The target is elongation factor P from Novosphingobium.

Target sequence: MIVSSLALALSFPANAVPGGEIGTLEKGRYVCELPGDATGPAGRHVAEADFTVISASSYRTGGRIGSYLLTGEFVIMTSGPHRGQRFHRISLGFLRGVEADGSDGKLRCILATRNNS

Starting binder sequence: SEEEDEEAALRAQANSAFIRLARKLAKLPDSPETKAQFEQFIAQIDAQLADMRELGESPDSDPEDVRQNLLEISAKKRLVQMNFRLYEERNAQ

Modelled complex:
């Protein structure tokens, strides 16, 4: 007869927000490099860009801590020594640095295994 | 402060995607969806603050490092909240 006139519109998890779904990076050390010359296969390690994801929203580099936010496939370092650095997550454990114009840049950061100490 | 102009530009770039979206939301017509998106944005930043505070409770943490991070994250929160107030004021007309 009646009633159930109210279709509650929101029965999904509430994390669909600006820029896409909230996520977390895989924990572990990300080793960053720039490509070699020309078509060179050998990358140059950029140790200063390395970081370790230590929690759902935090990273460590050089003994200092910072925060990050991942929405959709894009990361922004929101505080700490790498604040302002953006990444495009290409796949699990593979990030490309993002340039000021929003395009993918040359920097690549690749998750090493936790057993790489 | 001319070298500081470059530092400020880098800091603005760090904020850019997040804050730029908040500004874009603030210009949209009034809707429950836009209000909910602002609230989720603020909730995400609050979760970052909570995580950083938890890290700061460790005896191994550097208190000054944690304090600086909390200030930087809080500054982003204030910018998003300012854009939300502008949205509300425009729509309270």
């Amino acid at each position: 007869m009646i009633v159930s006139s109210l279709a509650l519109a929101l029965s999904f998890p509430a994390n669909a927000v600006p820029g896409g779904e909230i996520g977390t990076l895989e924990k572990g050390r990300y080793v960053c490099e720039l490509p070699g010359d020309a078509t060179g296969p050998a990358g140059r390690h950029v140790a200063e860009a390395d970081f370790t994801v230590i929690s759902a929203s935090s990273y460590r580099t050089g003994g200092r801590i910072g925060s990050y936010l991942l929405t959709g496939e894009f990361v922004i370092m929101t505080s700490g020594p790498h604040r302002g650095q953006r990444f495009h997550r290409i796949s699990l454990g593979f990030l490309r640095g993002v340039e000021a114009d929003g395009s993918d840049g040359k920097l690549r950061c690749i998750l090493a295994t936790r057993n790489n100490s | 402060s001319e070298e500081e102009d470059e530092e400020a530009a880098l800091r603005a770039q760090a904020n850019s995607a997040f804050i730029r979206l908040a500004r874009k939301l603030a210009k949209l017509p009034d809707s429950p969806e836009t209000k909910a998106q602002f609230e989720q944005f603020i909730a995400q930043i609050d979760a970052q603050l909570a995580d950083m505070r938890e890290l700061g409770e460790s005896p191994d943490s550097d208190p000054e490092d944690v304090r600086q991070n909390l200030l930087e994250i809080s500054a982003k929160k204030r910018l998003v909240q300012m854009n939300f107030r502008l949205y509300e004021e425009r729509n309270a007309q």

All structures and outcomes below are computed predictions that no measurement has verified.

Problem: F41, in the binder's third helix, has no lasting contact with the target. Does the F41P candidate hold on more tightly than the starting design?

Solution: Seemingly not; its predicted grip stays similar. Proline finds no stable partner either, the binder shifts, and its K76 stops resting against target T78. The starting design remains the reference, the best so far, from which each candidate is made.

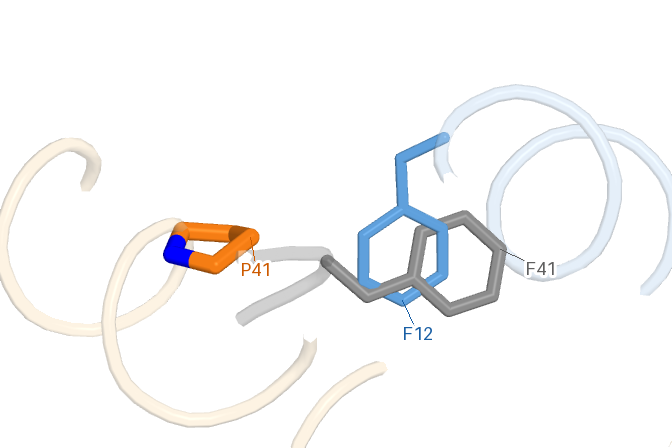
F41P near target F12, with the old binder overlaid on the new pose, the old side chain gray, the new one orange and the target's residues blue. Here and below, any dashes link polar atoms that lie close in one sampled model; a bond that most other predictions lack is treated as absent in the text.

Problem: Binder Q44, in helix 3, lies against target I22. What is the net effect of Q44A on binding?

Solution: A predicted gain. Alanine still meets I22, and binder M52 now reaches target G66. A small nonpolar group probably suits the isoleucine better than a long polar one. This candidate becomes the reference.

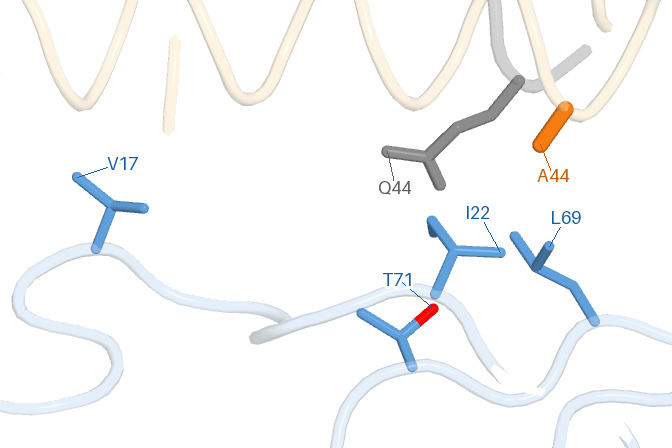
Q44A among target V17, I22, L69 and T71.

Problem: Binder Q13, in helix 1, grazes target T78 and R83, while Q40, in helix 3, brushes target I22. Is Q13W with Q40Y likely to harm binding?

Solution: Yes, the predicted harm is large. The binder can no longer be placed reliably on the target. Two bulky rings may crowd the edge of the interface, but neither can be blamed alone.

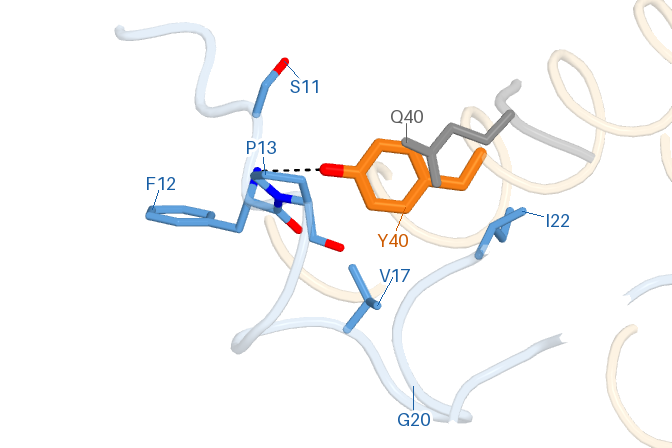
Q40Y with target F12, V17, G20 and I22.

Problem: Binder T34, in helix 3, only skims target V17. D65, in helix 4, leans on target R64 and hydrogen-bonds to the backbone of target I65. How does a candidate with T34M and D65L compare with the reference?

Solution: It is predicted to bind far more weakly, with no clear binding position. Leucine's side chain cannot make the hydrogen bond, a plausible cause, although T34M may contribute.

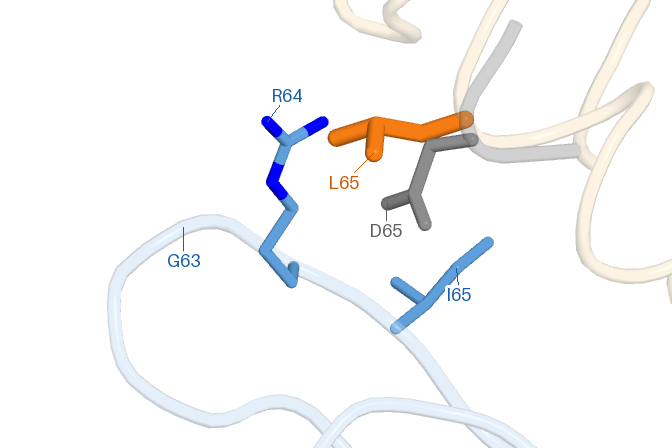
D65L overlaid on the earlier pose, beside target G63, R64 and I65.

Problem: In the current reference, binder F41 touches target I22. After F41Y, how well does the binder bind?

Solution: Less well than before, in the model. Tyrosine hydrogen-bonds to the backbone of target P18, but the I22 contact goes, and binder M52, L55 and N69 lose contacts with target G66, I65 and G80, respectively. Accommodating the hydroxyl may disturb the fit elsewhere.

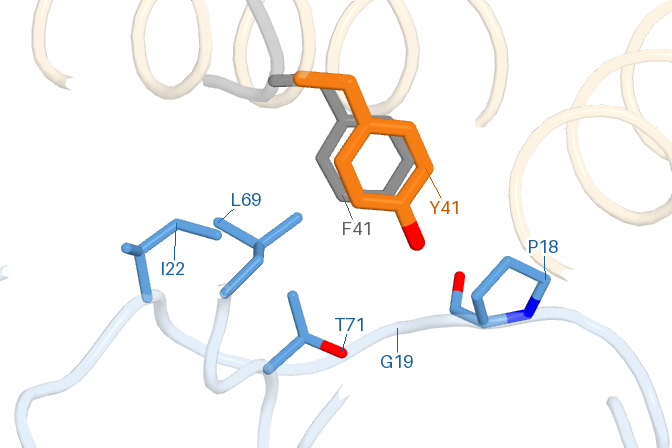
F41Y among target P18, G19, I22, L69 and T71.

Problem: Binder D65 lies along target R64 and bonds to the I65 backbone. Does the D65W candidate hold the target more tightly?

Solution: Seemingly not; its predicted grip loosens greatly, and no dependable complex emerges. The large indole probably cannot replace a compact hydrogen-bond acceptor beside the target's backbone.

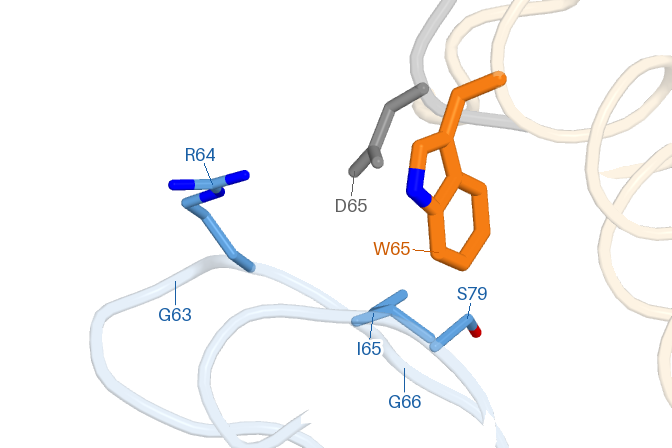
D65W with target R64, I65, G66 and S79.

Problem: Binder A17, in helix 2, contacts target R86, and M52, in helix 3, contacts target I65 and G66. What is the net effect of A17P with M52L?

Solution: A net gain in predicted binding. Proline meets target G84 as well as R86, while leucine only grazes target I65 and S67. Binder Q48 gains a hydrogen bond to target T78, and binder Q37 and N69 settle against target G19 and I65. Proline's ring may fit this surface more snugly, though the credit belongs to the pair. Both mutations join Q44A in the reference.

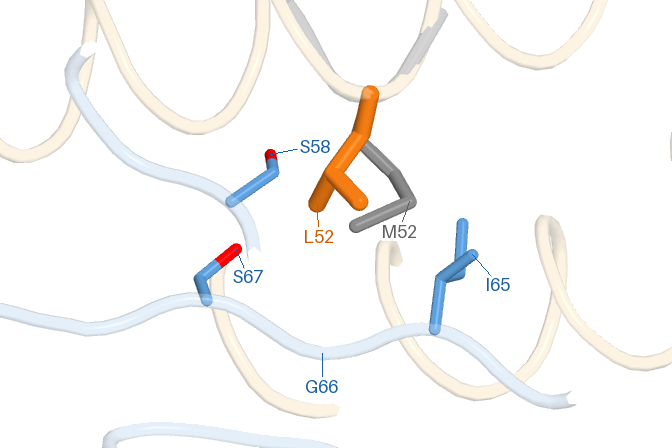
M52L beside target S58, I65, G66 and S67.

Problem: Binder D65 still contacts target R64 and the I65 backbone. Is D65E, which keeps the charge and adds a methylene, likely to be harmful?

Solution: Yes, it is predicted to be very harmful, leaving the binder's placement uncertain. Charge alone seems insufficient: aspartate's shorter reach probably sets the carboxylate at the distance the backbone bond needs.

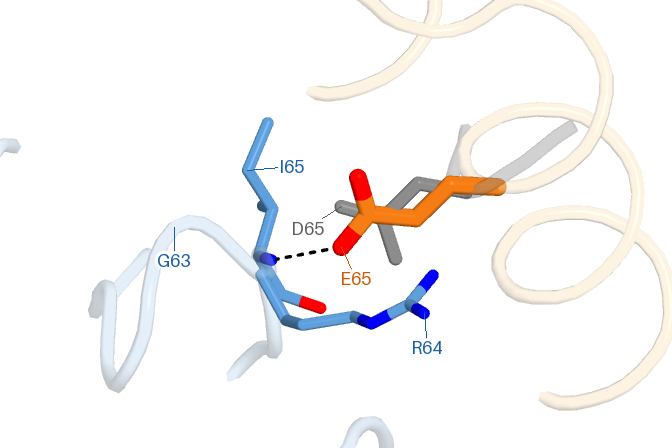
D65E beside target G63, R64 and I65.

Problem: Binder D51, in helix 3, hydrogen-bonds to target S55, S57 and S58. How does the D51L candidate bind compared with the reference?

Solution: Far more weakly, by prediction, and without a settled position. Leucine is close to aspartate in size but offers no hydrogen bonds, so it likely leaves the serine hydroxyls without a partner.

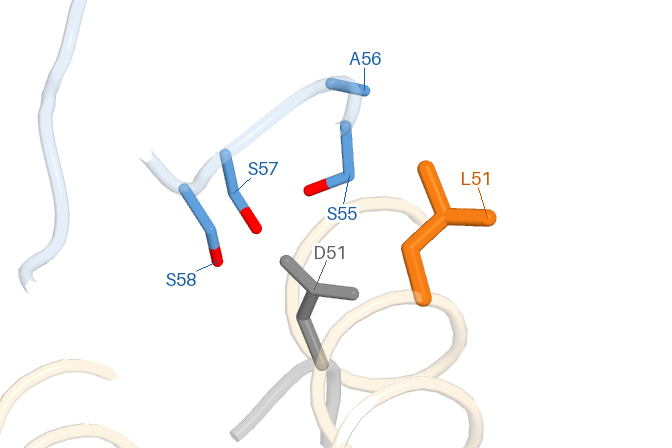
D51L facing target S55, A56, S57 and S58.

Problem: In binder helix 4, N69 touches target I65 and hydrogen-bonds to its backbone and to S79. Binder E72 rests on target S79, bonds to the G80 backbone and forms a salt bridge with R83. After N69D and E72L, how well does the binder bind?

Solution: Much less well, the model suggests, with no trustworthy arrangement. Aspartate lacks the amide's hydrogen-bond donor and leucine removes the salt bridge; this pair alone cannot show which matters.

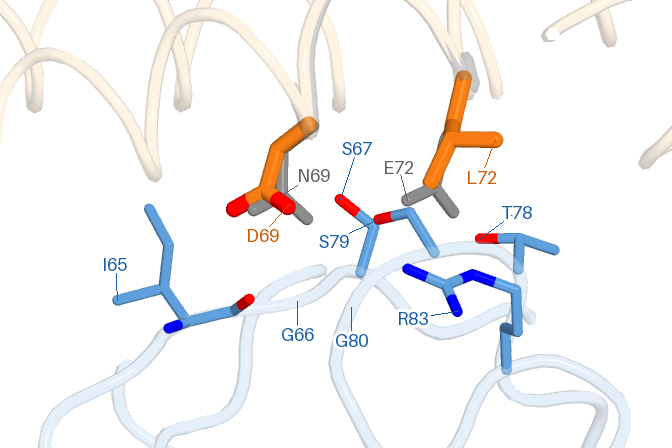
N69D and E72L overlaid on the earlier pose, with target I65, S79, G80 and R83.

Problem: Binder V66, in helix 4, lightly touches target I65, while binder N69 bonds to target I65 and S79. Do V66T and N69V together tighten the hold?

Solution: Seemingly not; the computed grip loosens sharply, and the complex is poorly defined. Valine cannot reproduce asparagine's hydrogen bonds. As with N69D, losing the amide is a likely cause, but a second mutation clouds the inference.

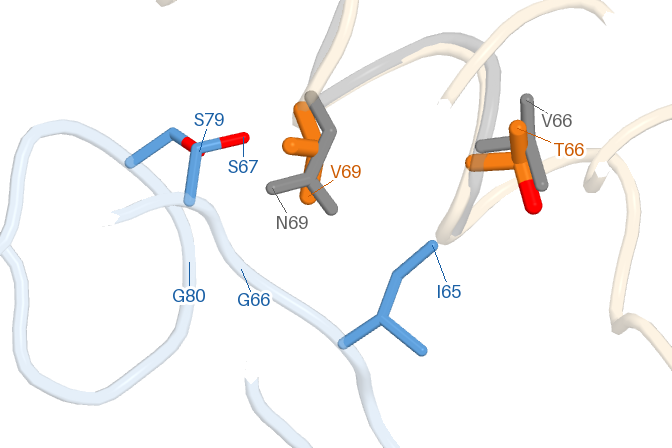
V66T and N69V overlaid on the earlier pose, with target I65, S79 and G80.

Problem: Binder I73, in helix 4, nestles against target S67, T78 and S79. What is the net effect of I73H?

Solution: A large predicted loss, with no convincing fit to the target. Although these neighbors are polar, a flat imidazole may match their shape less well than branched isoleucine does.

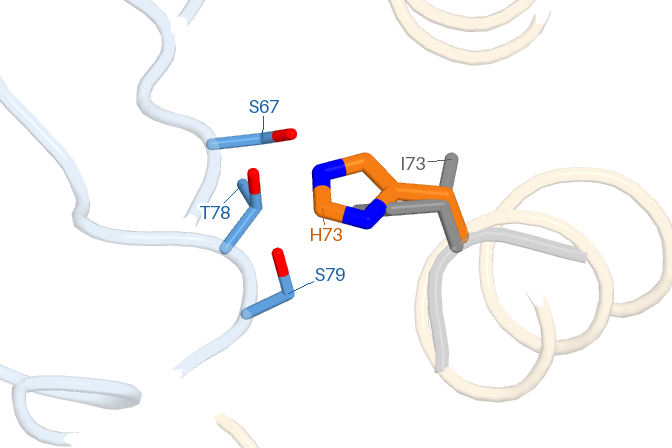
I73H overlaid on the earlier pose, against target S67, T78 and S79.

Problem: Binder Q40 skims target G20 and I22, and binder I73 sits on target S67, T78 and S79. Is Q40A with I73L likely to be harmful?

Solution: Yes, severely so in the prediction. Yet leucine keeps the same partners, alanine still brushes I22, and elsewhere only binder Q37's contact with target G19 disappears. The contacts do not explain so large a drop.

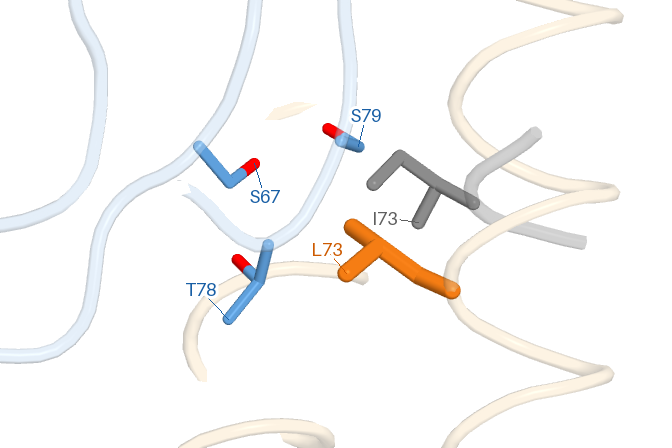
I73L against target S67, T78 and S79.

Problem: Binder K76, in helix 4, lies against target T78 and hydrogen-bonds to its backbone. How does the K76N candidate compare with the reference?

Solution: It is predicted to bind far more tightly. Asparagine hardly reaches T78, but binder Q13 takes over the backbone bond, binder F18 closes on T78, and binder L21 meets target G19. Removing the long, charged lysine may let the neighboring helices sit closer. K76N is carried into the reference.

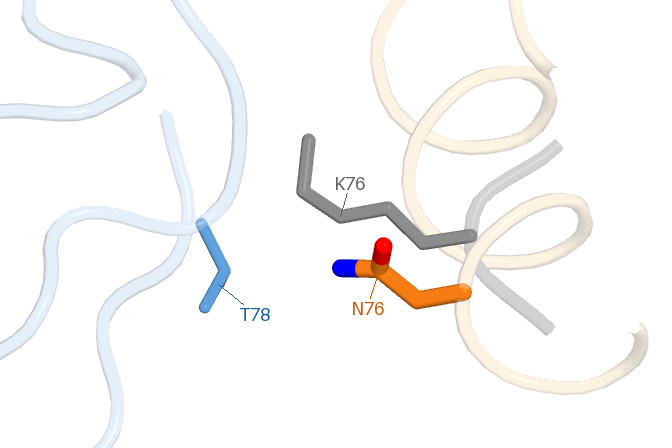
K76N beside target T78.

Problem: In helix 3, binder Q40 grazes target G20, E21 and I22, and binder L52 grazes target S58, I65 and S67. After Q40Y and L52N, how well does the binder bind?

Solution: It is expected to bind less well. Tyrosine contacts target I22, L69 and T71 and hydrogen-bonds to T71 and the L70 backbone, while asparagine just brushes I65. The binder shifts, gaining contacts with target R83 and I65, but its P17 and L21 part from target R86 and P18. That shift, or the polar residue at 52, may outweigh the added contacts.

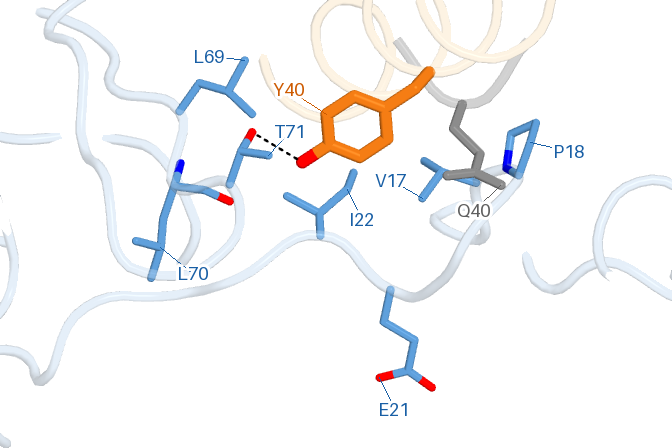
Q40Y among target I22, L69, L70 and T71.

Problem: Binder Q13 now hydrogen-bonds to the backbone of target T78. Does the Q13I candidate hold on more tightly?

Solution: Seemingly not; its modelled grip stays similar. Isoleucine only skims target R83, but binder N76 picks up the bond to T78, which may compensate. The reference keeps Q13.

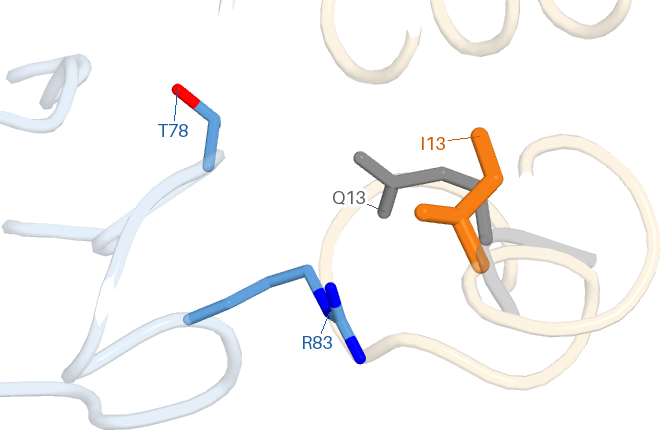
Q13I near target T78 and R83.

Problem: Binder E72 touches target S79, bonds to the G80 backbone and pairs with the charge of R83. What is the net effect of E72L alone?

Solution: Essentially none is predicted, so E72 stays. Leucine still lies against S79 and R83, and the backbone of binder A12 gains a hydrogen bond to R83. The salt bridge looks dispensable, which points to N69D in the earlier pair, although that candidate lacks K76N.

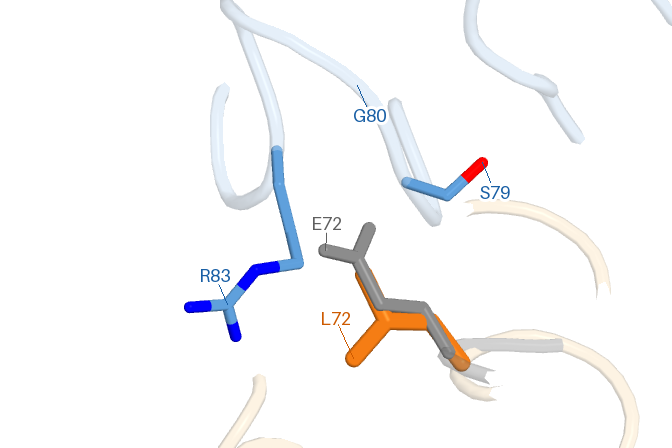
E72L beside target S79, G80 and R83.

Problem: Binder Q48, in helix 3, touches target S67 and hydrogen-bonds to T78 and the Y68 backbone. Binder Q40 sits loosely by target G20, E21 and I22. Is Q40L with Q48H likely to be harmful?

Solution: Yes, a large loss is expected, and no reliable binding mode appears. Histidine's rigid ring may fail to bridge glutamine's partners, though Q40L could share the blame.

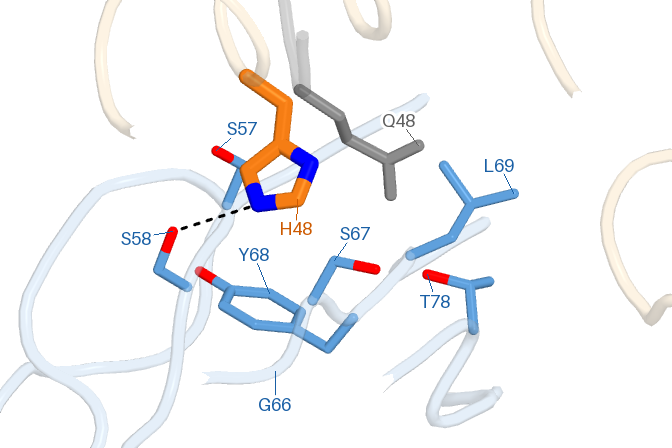
Q48H among target S57, S67, Y68 and T78.

Problem: Binder D51 bonds to target S55, S57 and S58, and binder I73 fits against target S67, T78 and S79. How does a candidate with D51Y and I73Y compare with the reference?

Solution: Its computed binding is far weaker and its position unresolved. Both sites also fare badly under single mutations, so either large ring could be enough to disrupt the fit.

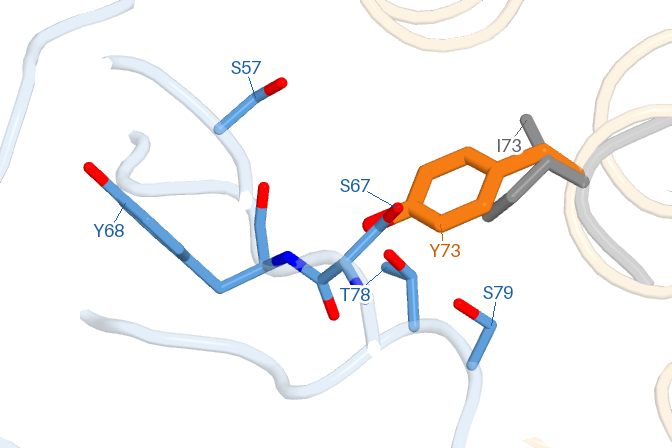
I73Y overlaid on the earlier pose, with target S67, Y68, T78 and S79.

The best design overall carries A17P, Q44A, M52L and K76N, and is predicted to bind far better than the start, with a well-defined interface.

Final sequence: SEEEDEEAALRAQANSPFIRLARKLAKLPDSPETKAQFEQFIAAIDAQLADLRELGESPDSDPEDVRQNLLEISANKRLVQMNFRLYEERNAQ

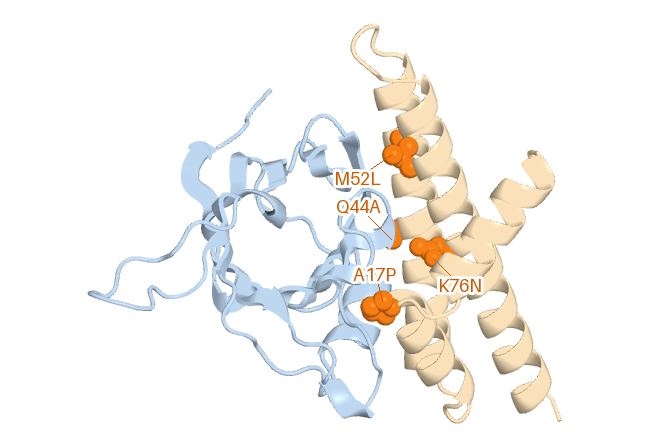
The final complex, with the target pale blue, the binder pale orange and the side chains that differ from the start as orange spheres.

The predictions favor a binder with closely matched polar side chains: aspartate at 51 for target S55, S57 and S58, and aspartate at 65 for target R64 and the I65 backbone. Amides at binder 48 and 69, which bond to the target's backbone and hydroxyls, also seem preferred, though that evidence comes from paired mutations. For packing, they favor isoleucine at 73 against target S67, T78 and S79, with phenylalanine at 41 and a small alanine at 44 against target I22. They prefer a short, neutral asparagine to lysine at 76, and favor proline at 17 and leucine at 52 as a pair. Binder positions 13 and 72 each tolerate the aliphatic replacement tried.

The predictions argue against nonpolar or aromatic replacements for either aspartate, against even lengthening D65 to glutamate, and against a ring at 73 or an added hydroxyl at 41. Every candidate that replaces Q40 also loses ground, though always alongside another mutation. Against this target, extra contacts at one position appear to count for less than preserving the fit of the whole interface.